Interviewer: What kind of surface does this binder cover?

Designer: A patch of strands and loops, with a little helix, on an AbfB domain-containing protein from an unclassified Streptomyces. It mixes charged, polar and hydrophobic side chains. Every structure and binding outcome here is computed, and none is measured.

Interviewer: The target sequence is: MLQSRNLPTFFLRHQNAEGELNEFDRNFGQDFMFEIVEDSIGERRAVRFKAVNDGFGGSASKMFLRHKNYRILLEDEERTSNPELFRKDSTFFPHLGLASPNGASPLEGLSFEATNVERHFIRHFDFHLFIGVKVPGDIHFEGDATWVKTAPF

The starting minibinder, our first template, is: QSFETLEEGHEYLEGVVKELAEKNPENREALEKLLEHQREEARADAEENKEESPEERQEDVDRFASMLRLFSPEQLIARAEALQ

Predicted starting complex, target first:
């Protein structure tokens, strides 16, 4: 599960095929569970986020988080008409968390940069998930973009 | 801002970026690169959405409209700078 660093009772989930930020709900616990799949872009390590279900009561063989027009969505890689773009949109470079005070420990959080949209990180905004860039004066960006890996409940 | 089609939404955004580039000559090259990036996204959306149902198309329009709240002038400038 991915816990928000700055809203620590809230977790990344999918709902209606969209990335959302909610408090944990045991009635929909699988919607909060993602497998972190290793990938690479060139020699640089990247990751993908594979859901454990399709959000409609089925099982997920190829359901990944991806960005599309900056919105984080959950989509089936097997149904895409553009597999190369899908892979690019679903891969992220892990960073030490942008909100980490000393910046030294993955245990304090991680941030995930889109591999194909430079400096855009998975962040929450108004309880929805987007990729976004730091705007001067946005004092919440680093916290909104920092995630803590946690064990499933 | 609301739109009836995703194409209308993309056309609106393109117009906003073009106007911003005209008003900011020092950032014109970066904003033109951003414009080309947005055009590529529009073409990718059109290709990926050919097989969508009417309900899926409406959801895409609604998502795009909601997402446009993130495209303030400050956000567009920050994105253009990030692409340089």
């Amino acid at each position: 599960m991915l816990q928000s660093r700055n809203l620590p009772t809230f977790f990344l989930r999918h709902q209606n095929a969209e990335g959302e930020l909610n408090e944990f709900d045991r009635n929909f616990g699988q919607d909060f569970m993602f497998e972190i799949v290793e990938d690479s872009i060139g020699e640089r390590r990247a990751v993908r986020f594979k859901a454990v279900n399709d959000g409609f009561g089925g099982s997920a063989s190829k359901m990944f988080l991806r960005h599309k027009n900056y919105r984080i969505l959950l989509e089936d890689e097997e149904r895409t008409s553009n597999p190369e773009l899908f892979r690019k949109d679903s891969t992220f470079f892990p960073h030490l968390g942008l909100a980490s005070p000393n910046g030294a420990s993955p245990l304090e959080g991680l941030s995930f940069e889109a591999t194909n949209v430079e400096r855009h990180f998975i962040r929450h905004f108004d309880f929805h998930l987007f990729i976004g860039v730091k705007v001067p004066g946005d004092i919440h960006f680093e916290g909104d973009a920092t995630w803590v890996k946690t064990a499933p409940f | 801002q609301s739109f009836e089609t995703l194409e209308e939404g993309h056309e609106y955004l393109e117009g906003v970026v073009k106007e911003l580039a005209e008003k900011n000559p020092e950032n014109r090259e970066a904003l033109e690169k951003l414009l080309e990036h947005q055009r590529e996204e529009a073409r990718a959306d059109a290709e990926e959405n050919k097989e969508e149902s009417p309900e899926e198309r409406q959801e895409d329009v609604d998502r795009f409209a909601s997402m446009l709240r993130l495209f303030s002038p400050e956000q567009l400038i920050a994105r253009a700078e990030a692409l340089q």

Gain, loss or no change from E52M with R63D?

Designer: A predicted loss. The binder trades a loop acid for methionine and reverses a charge in helix 3. Neither the template nor this variant docks convincingly, so contacts can't explain the result.

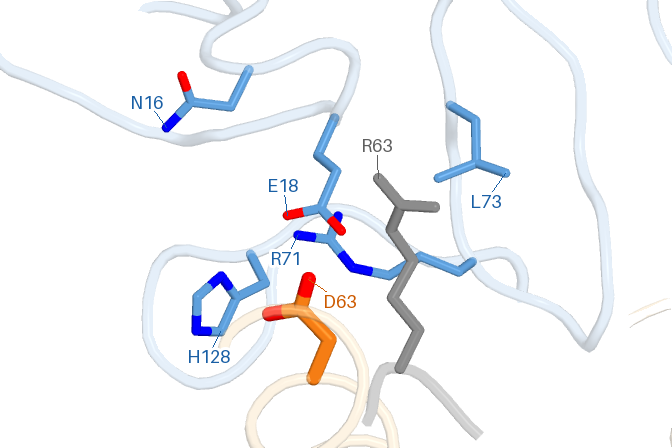
R63D near target Glu18, Arg71 and Leu73, with the old side chain gray, the new one orange and target residues blue. The close-ups each come from a single predicted structure, whose polar contacts are dashed; some don't hold up in repeat predictions, and the text doesn't count them.

Interviewer: Does K18E with E41A weaken binding?

Designer: Yes, in the prediction. Helix 1 has a charge reversed and helix 2 loses one, but the binder's placement stays too uncertain to say why that matters.

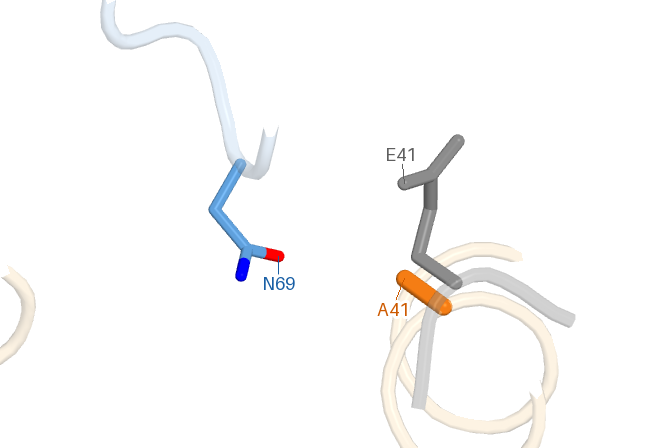
E41A near target Asn69.

Interviewer: Does F71M with R79F impair binding?

Designer: Yes, modelled binding is impaired. A loop ring becomes a flexible chain, and a helix 4 arginine becomes a ring. Without reliable docking, I can't blame either individually.

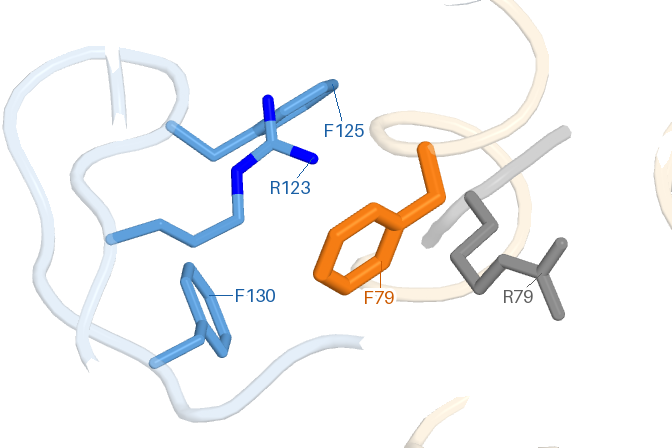
R79F near target Arg123, Phe125 and Phe130, with the old binder laid onto the new pose.

Interviewer: Does E48R with F64K hurt or help?

Designer: It's predicted to hurt. Helices 2 and 3 both gain positive charge, and there are still no trustworthy contacts to interpret.

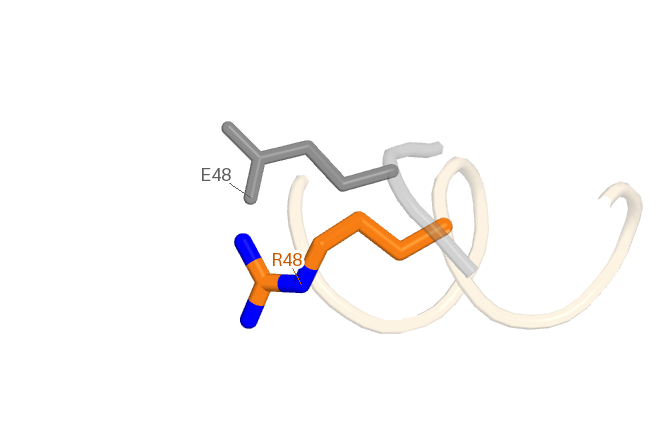
E48R, with the old binder laid onto the new pose and no target residue close enough to draw.

Interviewer: I'm curious whether D45N with R79K holds the target more firmly than the template does.

Designer: More firmly, by prediction, and a definite binding arrangement emerges. Binder Asn45 in helix 2 hydrogen-bonds to target Asn69. Binder Lys79 in helix 4 lies against target Tyr70 and His120, hydrogen-bonding to the histidine. An amide can both donate and accept hydrogen bonds, which may suit Asn69, but the mutations share the credit. This becomes the template.

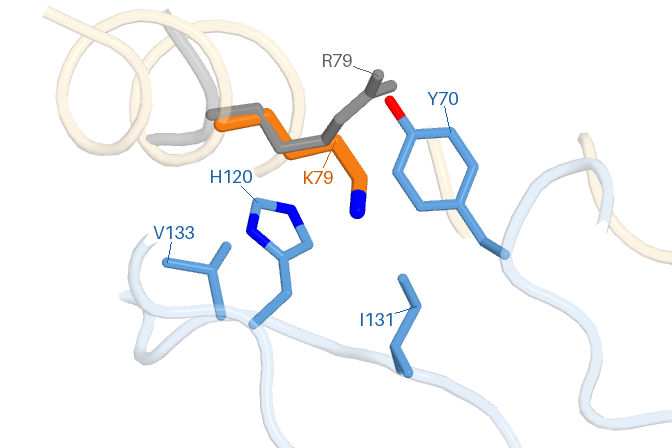
R79K near target Tyr70, His120, Ile131 and Val133.

Interviewer: Sum up the consequence of E41H with F64H.

Designer: Greatly reduced predicted binding. In the template, binder Phe64 in helix 3 rests against target Asn69, which binder Glu41 in helix 2 only grazes. With two histidines, the docking becomes uncertain. Swapping phenylalanine for a smaller, more polar ring may cost useful packing, though neither mutation is tested alone.

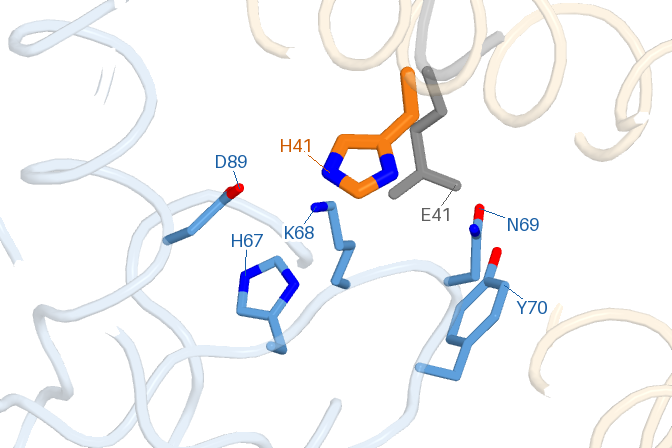
E41H near target Lys68, Asn69 and Tyr70.

Interviewer: A44E with K79R: gain, loss or no change?

Designer: Essentially no predicted change, so the template stays. Binder Ala44 in helix 2 just brushes target Leu85, while the longer glutamate settles against it. Binder Arg79 keeps lysine's contacts with target Tyr70 and His120, including the hydrogen bond. Either long, basic side chain seems workable there.

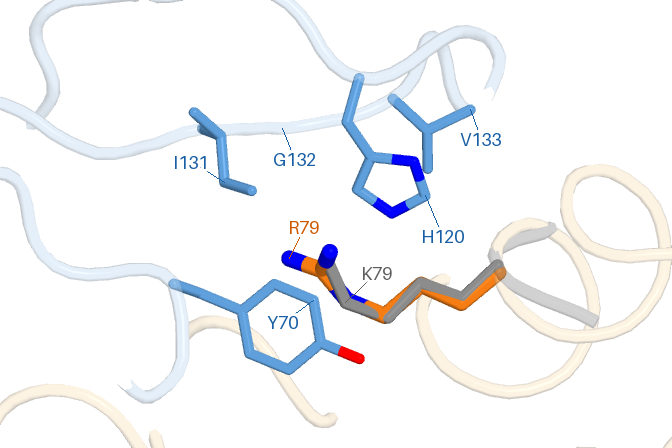
K79R near target Tyr70, His120 and Ile131.

Interviewer: Does A44Y with E47F weaken binding?

Designer: Yes, sharply, in the model. These helix 2 positions make only glancing contact, binder Ala44 with target Leu85 and binder Glu47 with target Ser81. With both aromatic, the binder has no dependable placement. Since position 44 can accommodate glutamate, the trouble may be rigid bulk, or the change at 47.

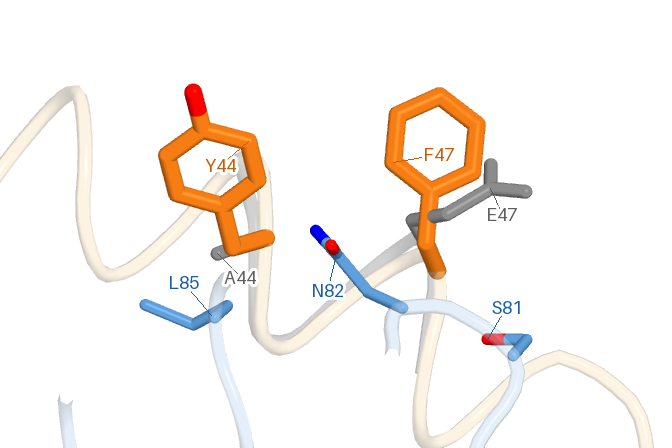
A44Y and E47F near target Ser81, Asn82 and Leu85.

Interviewer: Is binding impaired by A78L with K79P?

Designer: Yes, it's expected to be. In the template's helix 4, Ala78 sits against target Val135, and Lys79 engages target Tyr70 and His120. The variant no longer docks reliably. Proline can't supply that side-chain hydrogen bond and tends to break helices, while leucine may crowd the valine.

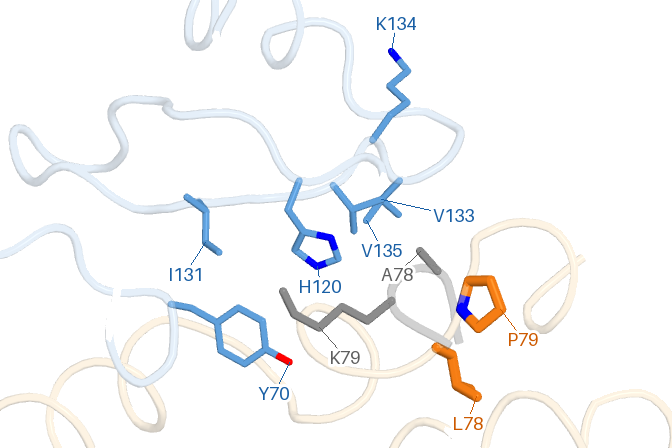
K79P and A78L near target Tyr70, His120 and Val135, with the variant laid onto the earlier design's pose.

Interviewer: Does A78K alone hurt or help?

Designer: It hurts badly, the prediction says. A methyl group against target Val135 gives way to a long, charged chain, and the docking turns uncertain. I infer that this spot prefers something small, which also fits the leucine variant. Nearby target Lys134 might add repulsion.

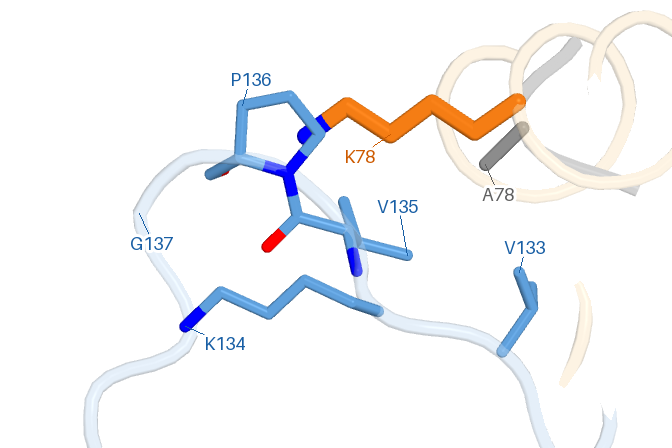
A78K near target Val133, Lys134 and Val135, with the variant laid onto the earlier design's pose.

Interviewer: Would L83F leave the target more firmly bound?

Designer: No, less firmly, as modelled. Binder Leu83 in helix 4 nestles against target Val117, whereas phenylalanine leaves no clear binding arrangement. Both are hydrophobic, so the broad, flat ring probably fits less well.

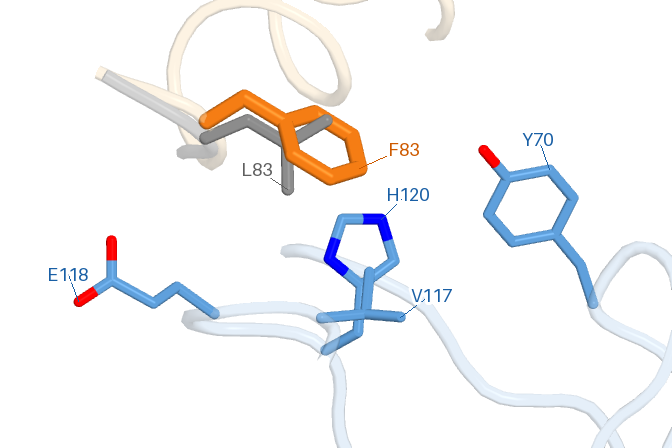
L83F near target Tyr70, Val117 and His120.

Interviewer: What's the consequence of E48R by itself?

Designer: Reduced predicted binding. Binder Glu48 in helix 2 forms salt bridges with target Arg66 and Lys68. Arginine would put a positive charge against both, which plausibly explains why the docking is no longer dependable.

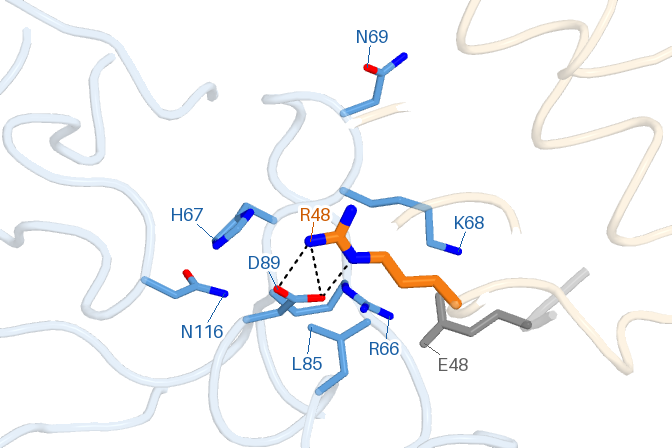
E48R near target Arg66, Lys68 and Asp89.

Interviewer: Gain, loss or no change from E51S with F71M?

Designer: A large predicted gain, and this becomes the template. Binder position 51 in helix 2 makes no consistent target contact as glutamate or serine. In the binder's loop, Met71 leans on target Tyr70 as Phe71 did. Flexible methionine might fit the ring better, but the contacts don't explain the gain. F71M also appears in the unfavorable pairing with R79F, so I can't credit it alone.

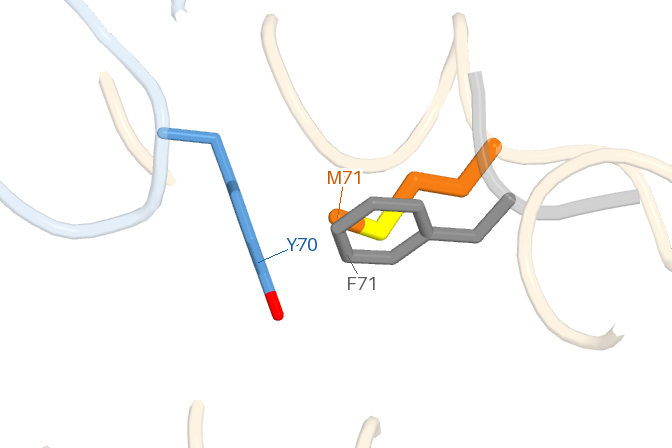
F71M near target Tyr70.

Interviewer: Does L83I weaken binding?

Designer: Yes, greatly, according to the model. Leucine's packing against target Val117 dwindles to a graze. Elsewhere, binder Arg63 loses its contact with target Arg71, and binder Arg69 gains a salt bridge to target Asp126. Isoleucine weighs the same as leucine but branches nearer the backbone. Taken with the phenylalanine result, that suggests shape matters here beyond hydrophobicity.

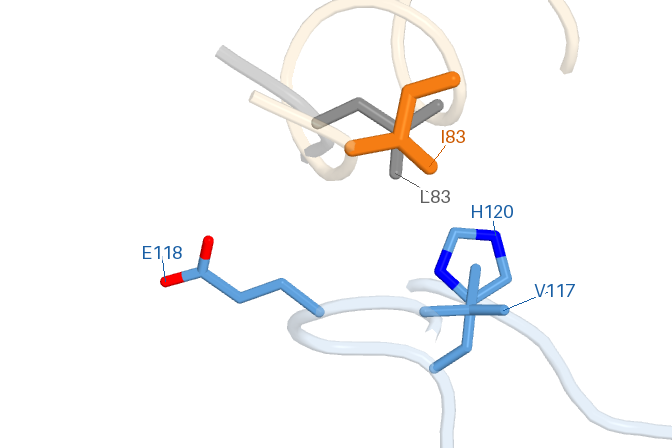
L83I near target Val117, Glu118 and His120.

Interviewer: Does Q75E impair binding?

Designer: No, predicted binding improves greatly, and we carry it forward. This helix 4 position rests against target Val135 as either glutamine or glutamate. The differences lie elsewhere: binder Glu52 and Asp60 gain salt bridges to target Lys68, binder Lys79 recovers its hydrogen bond to target His120, and binder Arg63 leaves target Arg71. The extra negative charge may help seat the binder on a surface with several basic residues, but that's an inference.

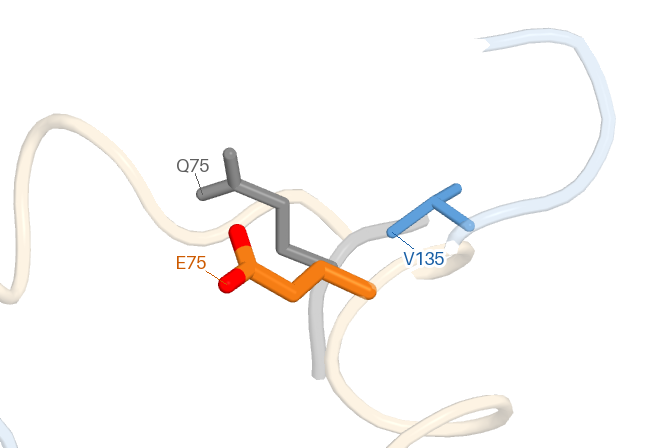
Q75E near target Val135.

Interviewer: Does T5S hurt or help?

Designer: It hurts predicted binding. Neither threonine nor serine at this binder loop position makes lasting contact with the target, so the contacts offer no explanation.

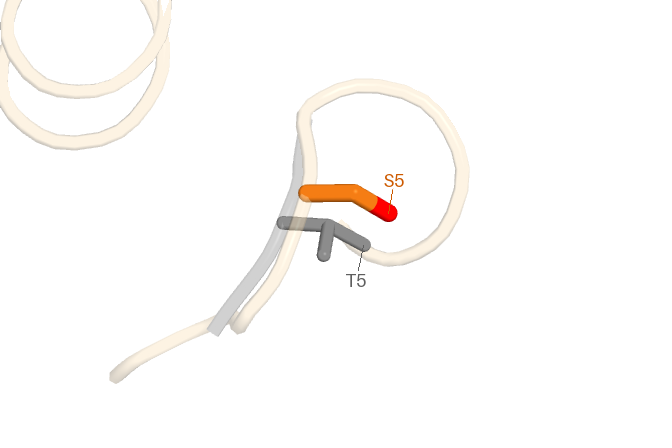
T5S, with no target residue close enough to draw.

Interviewer: Which design comes out best overall?

Designer: The one carrying D45N, E51S, F71M, Q75E and R79K. It has a confidently modelled interface and is predicted to bind far better than the start.

Its sequence is: QSFETLEEGHEYLEGVVKELAEKNPENREALEKLLEHQREEARANAEENKSESPEERQEDVDRFASMLRLMSPEELIAKAEALQ

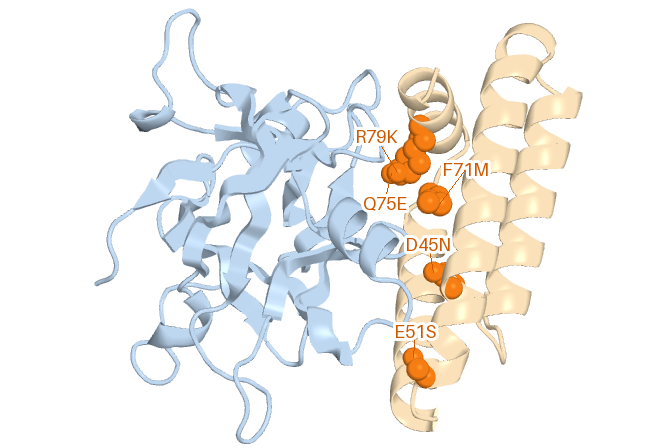
The final complex, with the target pale blue, the binder pale orange and side chains that differ from the start as orange spheres.

Interviewer: So what does this target want from a binder?

Designer: The predictions favor acids around target Arg66 and Lys68. Binder Glu48 pairs with both, despite lying near target Asp89, and binder Glu52 and Asp60 join it at Lys68. Binder Arg63 supplies the opposite charge for target Glu18 and also contacts target Leu73.

Target Asn69 and Tyr70 take both hydrogen bonds and packing. Asn69 bonds with binder His10 and Asn45 and lies against binder Phe64. Tyr70 bonds with binder Gln38 and meets binder Met67 and Met71. Nearby, binder Leu70 covers target Phe125 and Phe130. Several of these positions are never varied, so their support comes only from the modelled structure.

Along helix 4, the predictions favor glutamate at 75 and a small alanine at 78 against target Val135, lysine or arginine at 79 for target Tyr70 and His120, and leucine at 83 for target Val117. Binder Ala82 adds a backbone hydrogen bond to target Arg119.

They disfavor arginine at binder position 48, lysine at 78, phenylalanine or isoleucine at 83, and serine at 5. With less certainty about which mutation is responsible, they also argue against paired aromatics at 44 and 47, paired histidines at 41 and 64, and leucine at 78 with proline at 79.